# Edits to a minibinder against steroid Delta-isomerase

The target is steroid Delta-isomerase from Chloroflexota.

Target sequence: MNESIARAWLGQLARAWKTQDADAMAELFTDDATDQTDPFKPPVRGKENLRQGFAWWMRDQRDIHITIGQVDVIGNRFYAEIDSSWTVVSSGEKIQERGLLVCDLEENKARTMREFWKTHKG

Starting binder sequence: SRREELERRADELQDEFWRLIFIRQDLQDQIKKAGGADKKELKAQAKEVRQQLKAVFDEPGRVKEQIAAL

Predicted complex (target, then binder):
């Protein structure tokens, strides 16, 4: 895997997020993929569970902005700096997140994803 | 207040959603190992969890609309 492949995958993730398309987002993952959103909790496992989690998380967002920063690749793993922001539809609250996404790709689909975020409400 | 009640309900739904997701995940793992009548019962439980997840997913839209209307 190279940086170009990682950035293409990240571009597809960002597009699925901005259009709030949980089905498209889930298709970026393998059937038995895991997504660990909290390092102190077990990962979500399985494409359908991931799809439902993505749908839940995006359900109340608008004005979604995503910036892909530094991307580093080691073997089949990439590390990506991501900045994002959105507005909570129901309250108008502004949310900003900055962090790191660590993914292992298998044939252009993520087998594992680990997420490390700091969230700022502003 | 009405707003505080709705916000508590939204937090409860957040917790319930993730609780159900991990229960479903655990049931799926058990189904892979099970056979016979045990597998049938586990699949019935998984179907019930899927129905509960749908209900939890659909409720927050109504709660958020009620908060926005205040």
């Amino acid at each position: 895997m190279n940086e170009s492949i990682a950035r293409a995958w990240l571009g597809q993730l960002a597009r699925a997020w901005k259009t709030q398309d949980a089905d498209a987002m889930a298709e970026l993952f393998t059937d038995d993929a895991t997504d660990q959103t909290d390092p102190f909790k077990p990962p979500v496992r399985g494409k359908e569970n991931l799809r439902q989690g993505f749908a839940w998380w995006m359900r109340d967002q608008r004005d979604i902005h995503i910036t892909i920063g530094q991307v580093d690749v080691i073997g089949n793993r990439f590390y990506a700096e991501i900045d994002s922001s959105w507005t909570v539809v129901s309250s108008g609250e502004k949310i900003q997140e900055r962090g790191l996404l660590v993914c292992d790709l298998e044939e252009n689909k993520a087998r594992t994803m680990r997420e490390f975020w700091k969230t700022h409400k502003g | 207040s009405r707003r505080e009640e709705l916000e508590r309900r939204a937090d409860e739904l957040q917790d319930e959603f993730w609780r159900l997701i991990f229960i479903r995940q655990d049931l799926q793992d058990q189904i892979k190992k099970a056979g016979g009548a045990d597998k049938k019962e586990l699949k019935a439980q998984a179907k019930e969890v899927r129905q509960q997840l749908k209900a939890v997913f659909d409720e927050p839209g109504r709660v958020k609309e009620q908060i926005a209307a205040l």

All structures and changes in binding described here are computational predictions, unconfirmed by measurement.

## Variant 1

Problem: In the binder's second helix, L53 grazes target Q52 and P60 rests on target W56. Rank L53→Q/P60→L against the starting design, the current lead: which is predicted to bind more strongly?

Solution: The current lead. The variant cannot be placed reliably on the target. Leucine may crowd W56, or glutamine may weaken the binder's core, but the effects cannot be separated.

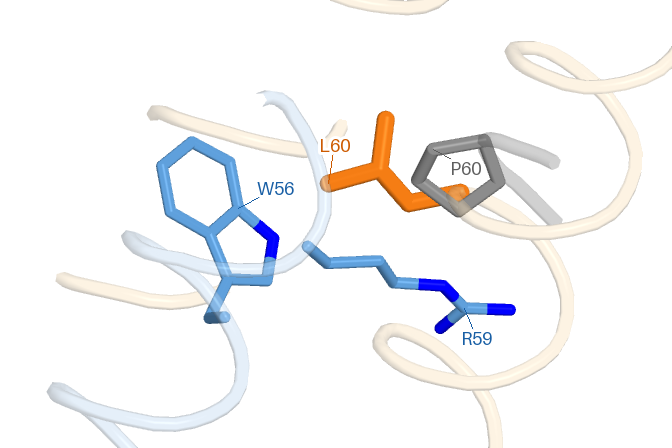
P60→L near target W56 and R59, with the old side chain gray, the new one orange and target residues blue. Only one of the repeated predictions is pictured each time, with dashes for its possible hydrogen bonds; some don't hold up in repeat predictions, and the text doesn't count them.

## Variant 2

Problem: Binder Q14, in the first helix, hydrogen-bonds to target W56. Both it and binder V56, in the second, pack against that ring, while A68 has no lasting contact. What verdict would you give Q14→L/V56→N/A68→L?

Solution: Unfavourable; predicted binding goes down, and no dependable complex emerges. Leucine cannot keep the hydrogen bond and asparagine replaces a nonpolar contact, so either could loosen the hold on W56.

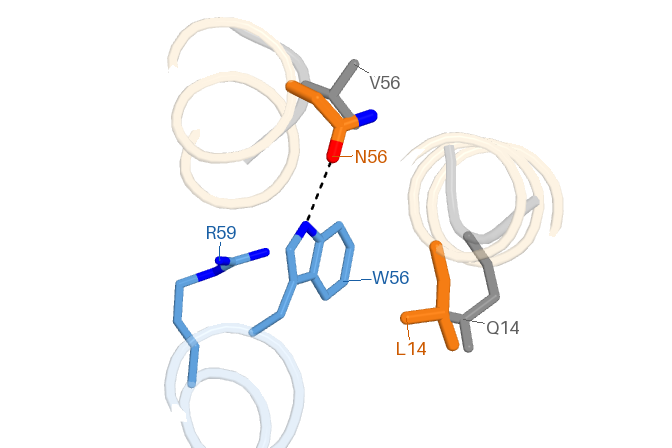
Q14→L and V56→N near target W56 and R59.

## Variant 3

Problem: Binder F57 lies against target A55 and W56. Estimate whether F57→N improves, impairs or maintains binding.

Solution: It likely maintains predicted binding, and the current lead stays. N57 gives up A55 but still touches W56 and makes a backbone hydrogen bond to target R59. Binder R24 gains a hydrogen bond to target N49 and binder I67 reaches target S90, while Q14 loses its bond to W56. These shifts may cancel out.

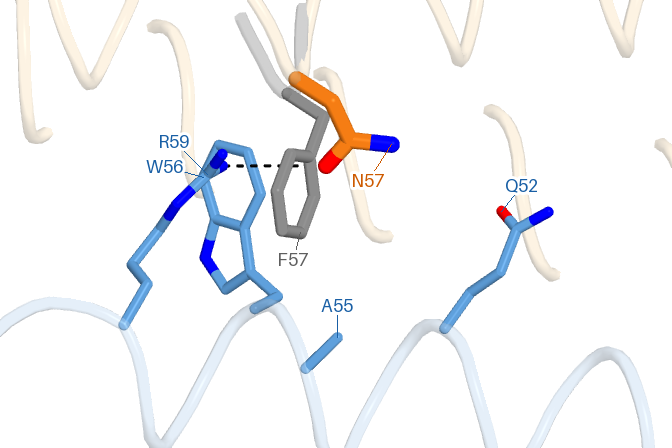
F57→N with target Q52, A55, W56 and R59.

## Variant 4

Problem: Binder F22 covers target loop residues P42 and V44, and binder K64 forms a salt bridge with target D60 while touching S90. Which should bind more strongly, F22→W/K64→L or the current lead?

Solution: The current lead is predicted to be stronger, and the variant's position is uncertain. Tryptophan may be too bulky for the loop, and leucine has no charge to pair with D60.

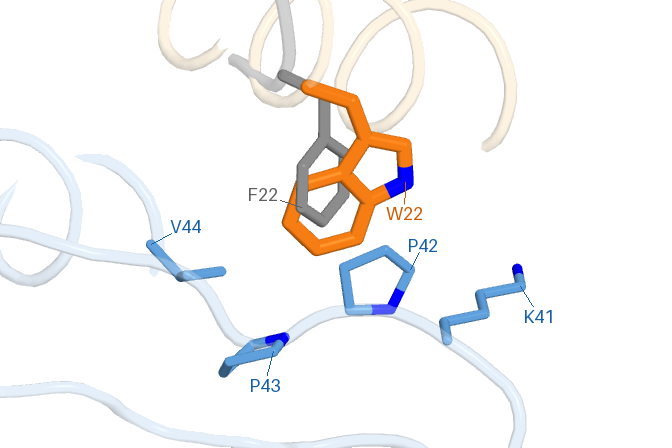
F22→W beside target K41, P42, P43 and V44.

## Variant 5

Problem: Along the binder's first helix, I21 contacts target Q52 and Q28 hydrogen-bonds to target N49. Binder Q25 lies on target V44 and R45, hydrogen-bonding to the backbone of P43 and R45. What is your verdict on I21→V/Q25→S/Q28→S?

Solution: Unfavourable; computed binding falls, with no clear binding mode. Each replacement is shorter and may fall short of its partner.

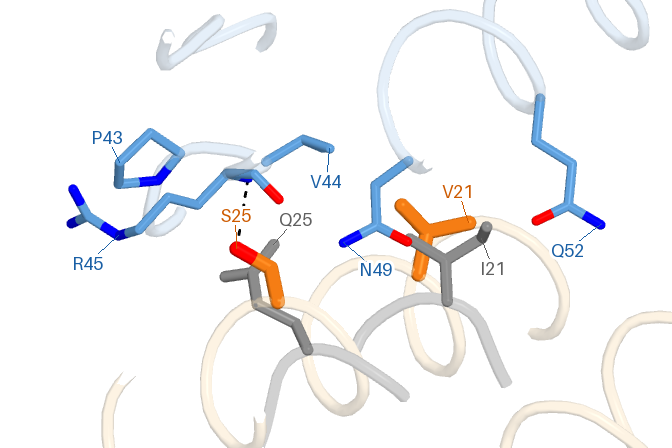
Q25→S and I21→V with target P43, V44, R45, N49 and Q52.

## Variant 6

Problem: Binder L53 brushes target Q52, F57 meets target A55 and W56, and K64 pairs with target D60. Does L53→A/F57→Y/K64→F improve, impair or maintain binding?

Solution: It is predicted to impair binding, and no trustworthy arrangement is found. As in variant 4, the lysine's charge is gone, a plausible cause that neither variant isolates.

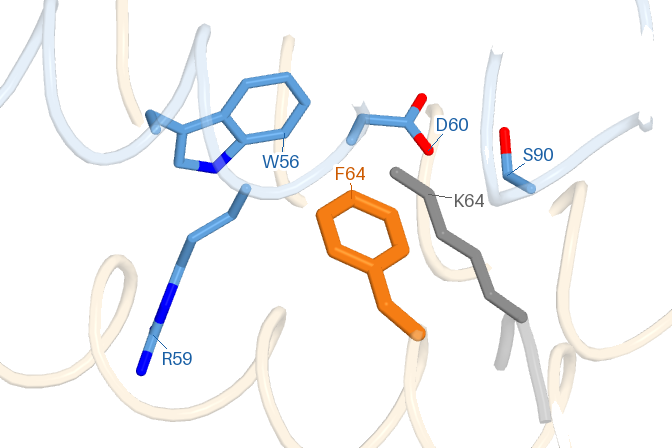
K64→F near target W56, R59, D60 and S90.

## Variant 7

Problem: Binder R24 hydrogen-bonds to target Q52, Q25 bonds to the target loop's backbone, and A68 has no regular partner. Rank R24→Q/Q25→L/A68→Q against the current lead.

Solution: The current lead binds more strongly in the prediction, which leaves the variant's placement unresolved. Leucine cannot hydrogen-bond to the loop as Q25 does, though the other edits may also contribute.

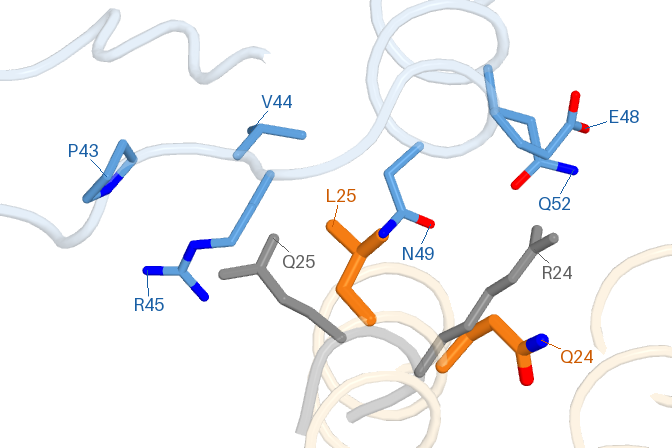
Q25→L and R24→Q, laid onto the earlier design's pose, with target P43, V44, R45, E48, N49 and Q52.

## Variant 8

Problem: Binder F17 sits against Q52, G53 and W56 on a target helix. What verdict would you give F17→A?

Solution: Unfavourable; predicted binding drops, and the variant finds no convincing fit. Glycine has no side chain, so G53 leaves a hollow that a ring can fill and alanine probably cannot.

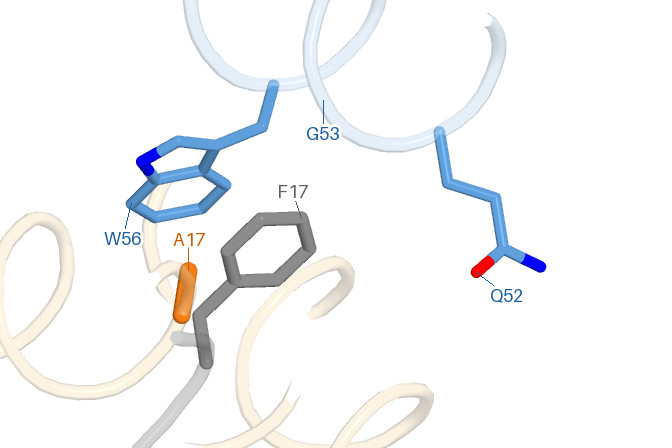
F17→A facing target Q52, G53 and W56.

## Variant 9

Problem: Binder Q14 both touches and hydrogen-bonds to target W56. Estimate the effect of Q14→N.

Solution: It likely improves predicted binding, and the variant becomes the current lead. N14 keeps the hydrogen bond without the packing, and binder F57 gains a backbone hydrogen bond to target R59. The shorter amide may make the same bond with less flexibility to give up.

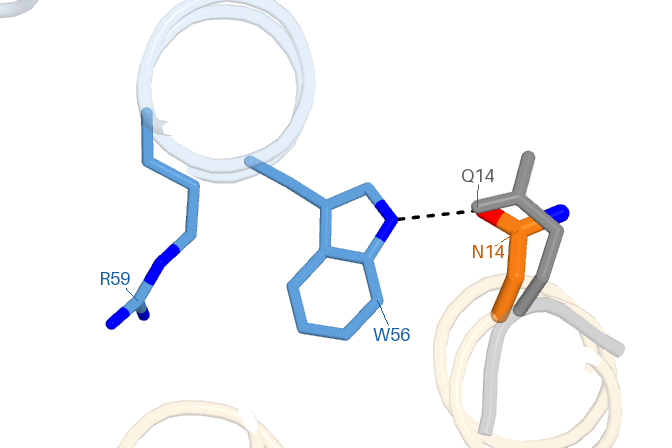
Q14→N beside target W56 and R59.

## Variant 10

Problem: Binder L13 just reaches target W56, while Q25 lies on target R45 and bonds to the backbone of P43 and R45. Which should bind more strongly, L13→M/Q25→D or the current lead?

Solution: The current lead, by a wide predicted margin. The variant has no reliable placement. Although aspartate might seem to suit R45, it is shorter than glutamine and cannot donate hydrogen bonds to backbone carbonyls.

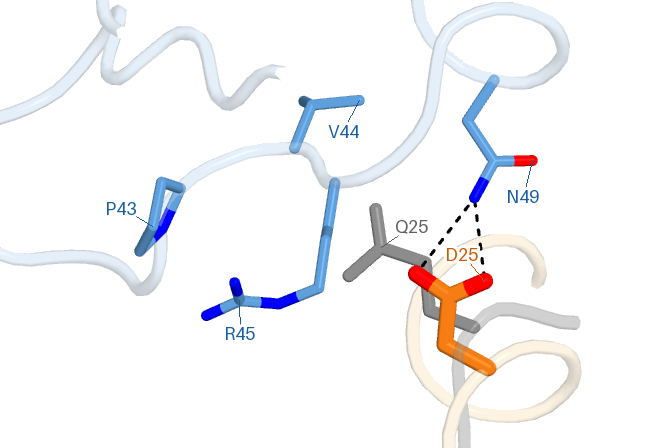
Q25→D with target P43, V44, R45 and N49.

## Variant 11

Problem: Binder W18 covers target V44, G53 and W56, I21 lightly touches target V44, N49 and Q52, and D29 forms a salt bridge with target R45. What is your verdict on W18→N/I21→Q/D29→Q?

Solution: Strongly unfavourable; computed binding falls steeply, and no credible complex appears. Removing nonpolar bulk and a charge pair together probably costs more than neutral amides can repay.

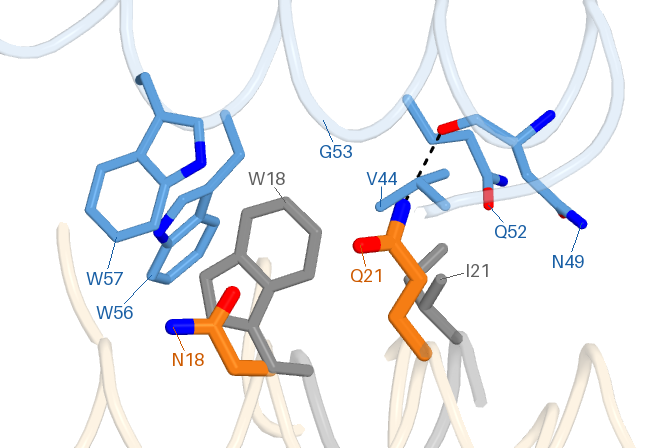
I21→Q and W18→N with target V44, N49, Q52, G53, W56 and W57.

## Variant 12

Problem: Binder D15 has no persistent target contact, and R24 hydrogen-bonds to target Q52. Does D15→R/R24→L improve, impair or maintain binding?

Solution: It is predicted to improve binding, and both edits enter the current lead. R15 stays clear of the target, L24 only skims target N49 and Q52, and binder F57 loses its backbone bond to target R59. The contacts do not explain the gain.

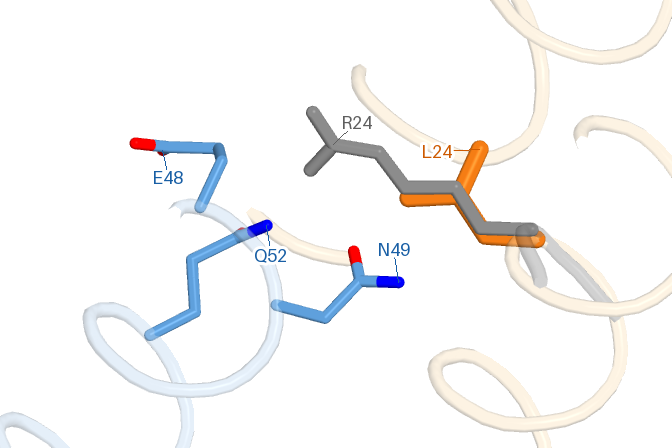
R24→L near target E48, N49 and Q52.

## Variant 13

Problem: Binder P60, within the second helix, leans on target W56. Rank P60→N against the current lead.

Solution: The variant appears far stronger in the prediction and becomes the current lead. N60 still meets W56. Binder Q28 gains a hydrogen bond and R50 a salt bridge, both to target E48, and F57 regains its backbone bond to target R59. Binder Q25 lets go of target P43 and V44.

Proline lacks the backbone NH that a helix needs, so replacing it may let the helix seat better. That cannot be the whole story, since leucine here, paired with L53→Q, lowered predicted binding. A small polar side chain may also matter.

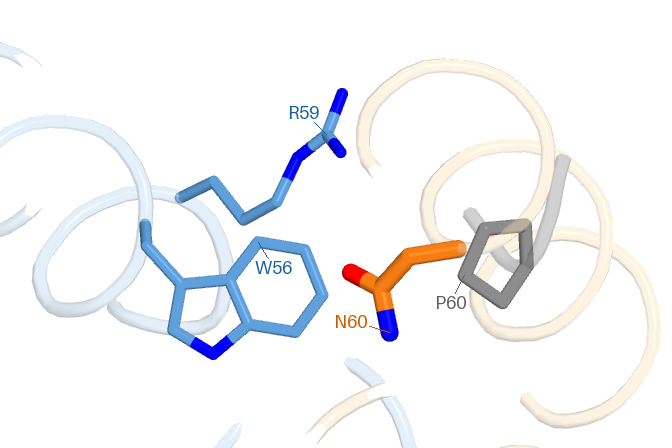
P60→N beside target W56 and R59.

## Variant 14

Problem: Binder D11 has no stable contact, and N14 hydrogen-bonds to target W56. Binder F57 lies on target A55, W56 and R59, with a backbone bond to R59. What verdict would you give D11→G/N14→P/F57→Y?

Solution: Unfavourable; predicted binding goes down. Y57 preserves the phenylalanine's contacts and G11 makes none, while P14 touches W56 without a hydrogen bond. The lost bond may be responsible, as may glycine and proline destabilizing the first helix.

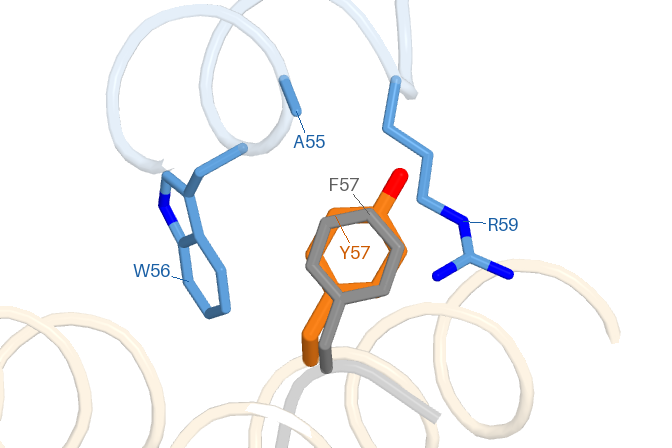
F57→Y with target A55, W56 and R59.

## Variant 15

Problem: Binder K33, in the first helix, has no lasting target contact. Estimate the effect of K33→A.

Solution: It likely maintains predicted binding, so the current lead is kept. A33 also stays off the target, and alanine suits a helix, so presumably little changes.

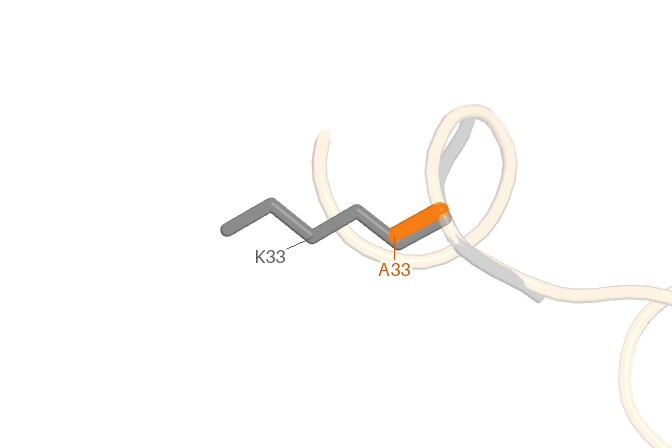
K33→A, with no target residue close enough to draw.

## Variant 16

Problem: Binder E65, in the second helix, has no regular partner on the target. Which should bind more strongly, E65→A or the current lead?

Solution: Neither; they look equivalent in the prediction, and the edit is set aside. A65 finds no partner either, and the glutamate's charge seems dispensable.

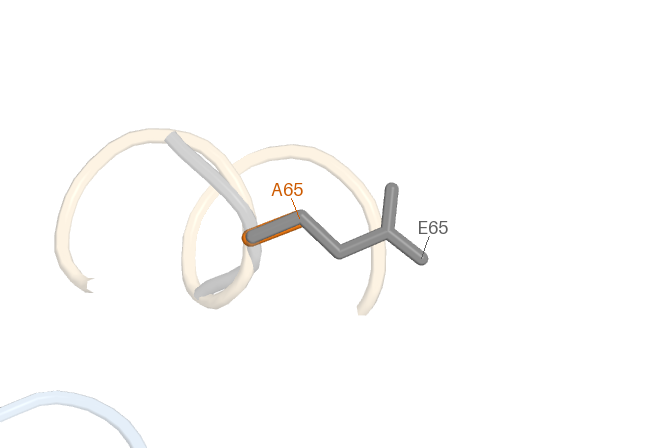
E65→A, with no target residue within drawing range.

## Variant 17

Problem: In the binder's second helix, K47 has no consistent target contact, L53 grazes target Q52, and I67 rests on target S90. What is your verdict on K47→S/L53→I/I67→L?

Solution: Favourable; predicted binding goes up, and the variant becomes the current lead. S47 remains free, I53 still grazes Q52 and L67 still meets S90. The new shapes may fit better, but the unchanged contacts single out no edit.

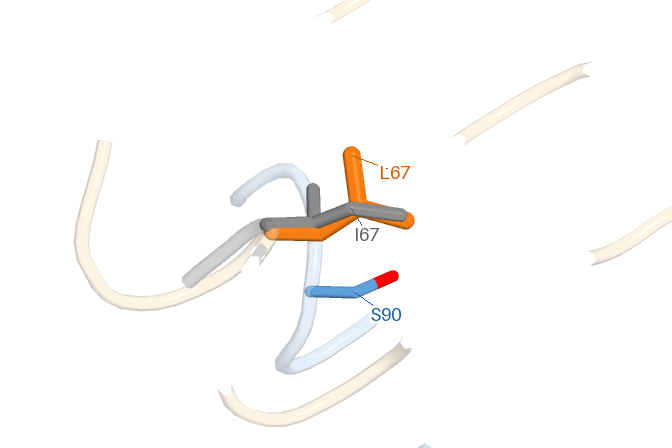
I67→L beside target S90.

## Variant 18

Problem: Binder L13 makes only glancing contact with target W56. Does L13→M improve, impair or maintain binding?

Solution: It is expected to maintain binding, and L13 stays. Methionine is similarly nonpolar and touches W56 just as lightly. This points to Q25→D as the cause of the drop in variant 10, although that was made on an earlier lead.

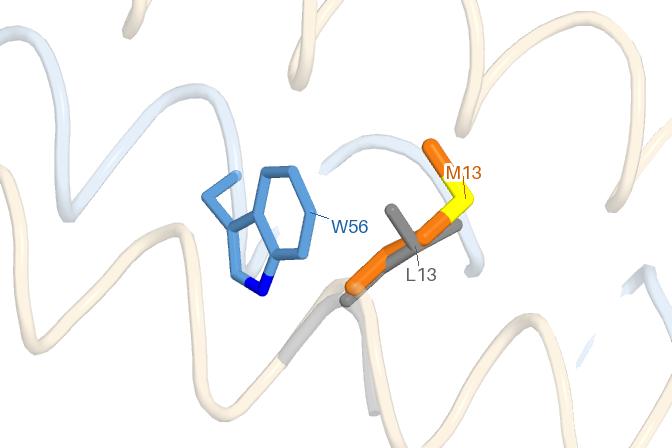
L13→M near target W56.

## Variant 19

Problem: Binder I53, partway along the second helix, brushes target Q52. Rank I53→P against the current lead.

Solution: The current lead is predicted to bind far more strongly. P53 still brushes Q52, and binder Q25 recovers its bond to the target P43 backbone, but binder Q28 and R50 both lose target E48. Proline probably distorts the helix, displacing residues that contribute more than position 53 does directly.

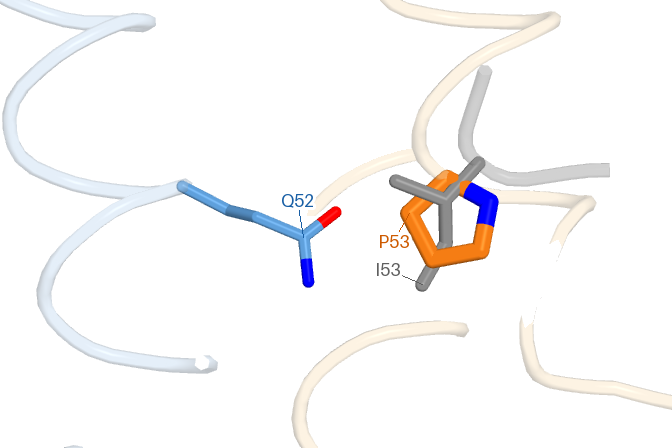
I53→P near target Q52.

## The final design

The best design is variant 17, predicted to bind far more strongly than the start, with a confidently modelled interface. It carries Q14→N/D15→R/R24→L/K47→S/L53→I/P60→N/I67→L.

Final binder sequence: SRREELERRADELNREFWRLIFILQDLQDQIKKAGGADKKELKAQASEVRQQIKAVFDENGRVKEQLAAL

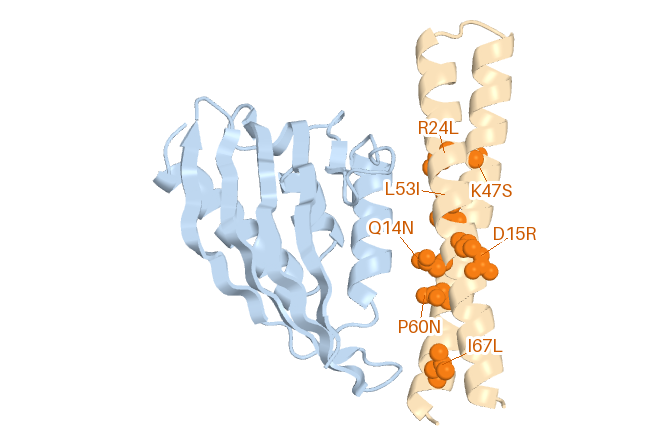
The whole final complex, with the target pale blue, the binder pale orange and side chains that differ from the start as orange spheres.

## What this target wants

The predictions favour a nonpolar centre against the target helix bearing Q52, G53 and W56. Binder F17 supplies a large ring there, flanked by W18, I21 and V56, while F22 covers the target's P42 to V44 loop. Of these, only F17 was tested alone. Small amides do well beside target W56: binder N14 hydrogen-bonds to it, and N60 packs against it while bonding to target R59 in the final design. Binder position 57 tolerates asparagine as well as phenylalanine.

Around that centre, the models favour long polar side chains and matched charges. Binder Q25 bonds to the target R45 backbone, and Q28 to target E48 and N49. Binder D29, R50 and K64 pair with target R45, E48 and D60, respectively. At the edge, nonpolar binder L67 and A68 rest on target S90 and V89.

The predictions argue against proline within the binder's helices and against shrinking F17. With less certainty, because the edits came in combination, they also disfavour shortening Q25 or making it nonpolar, replacing central nonpolar residues with polar ones, and removing the charge of D29 or K64.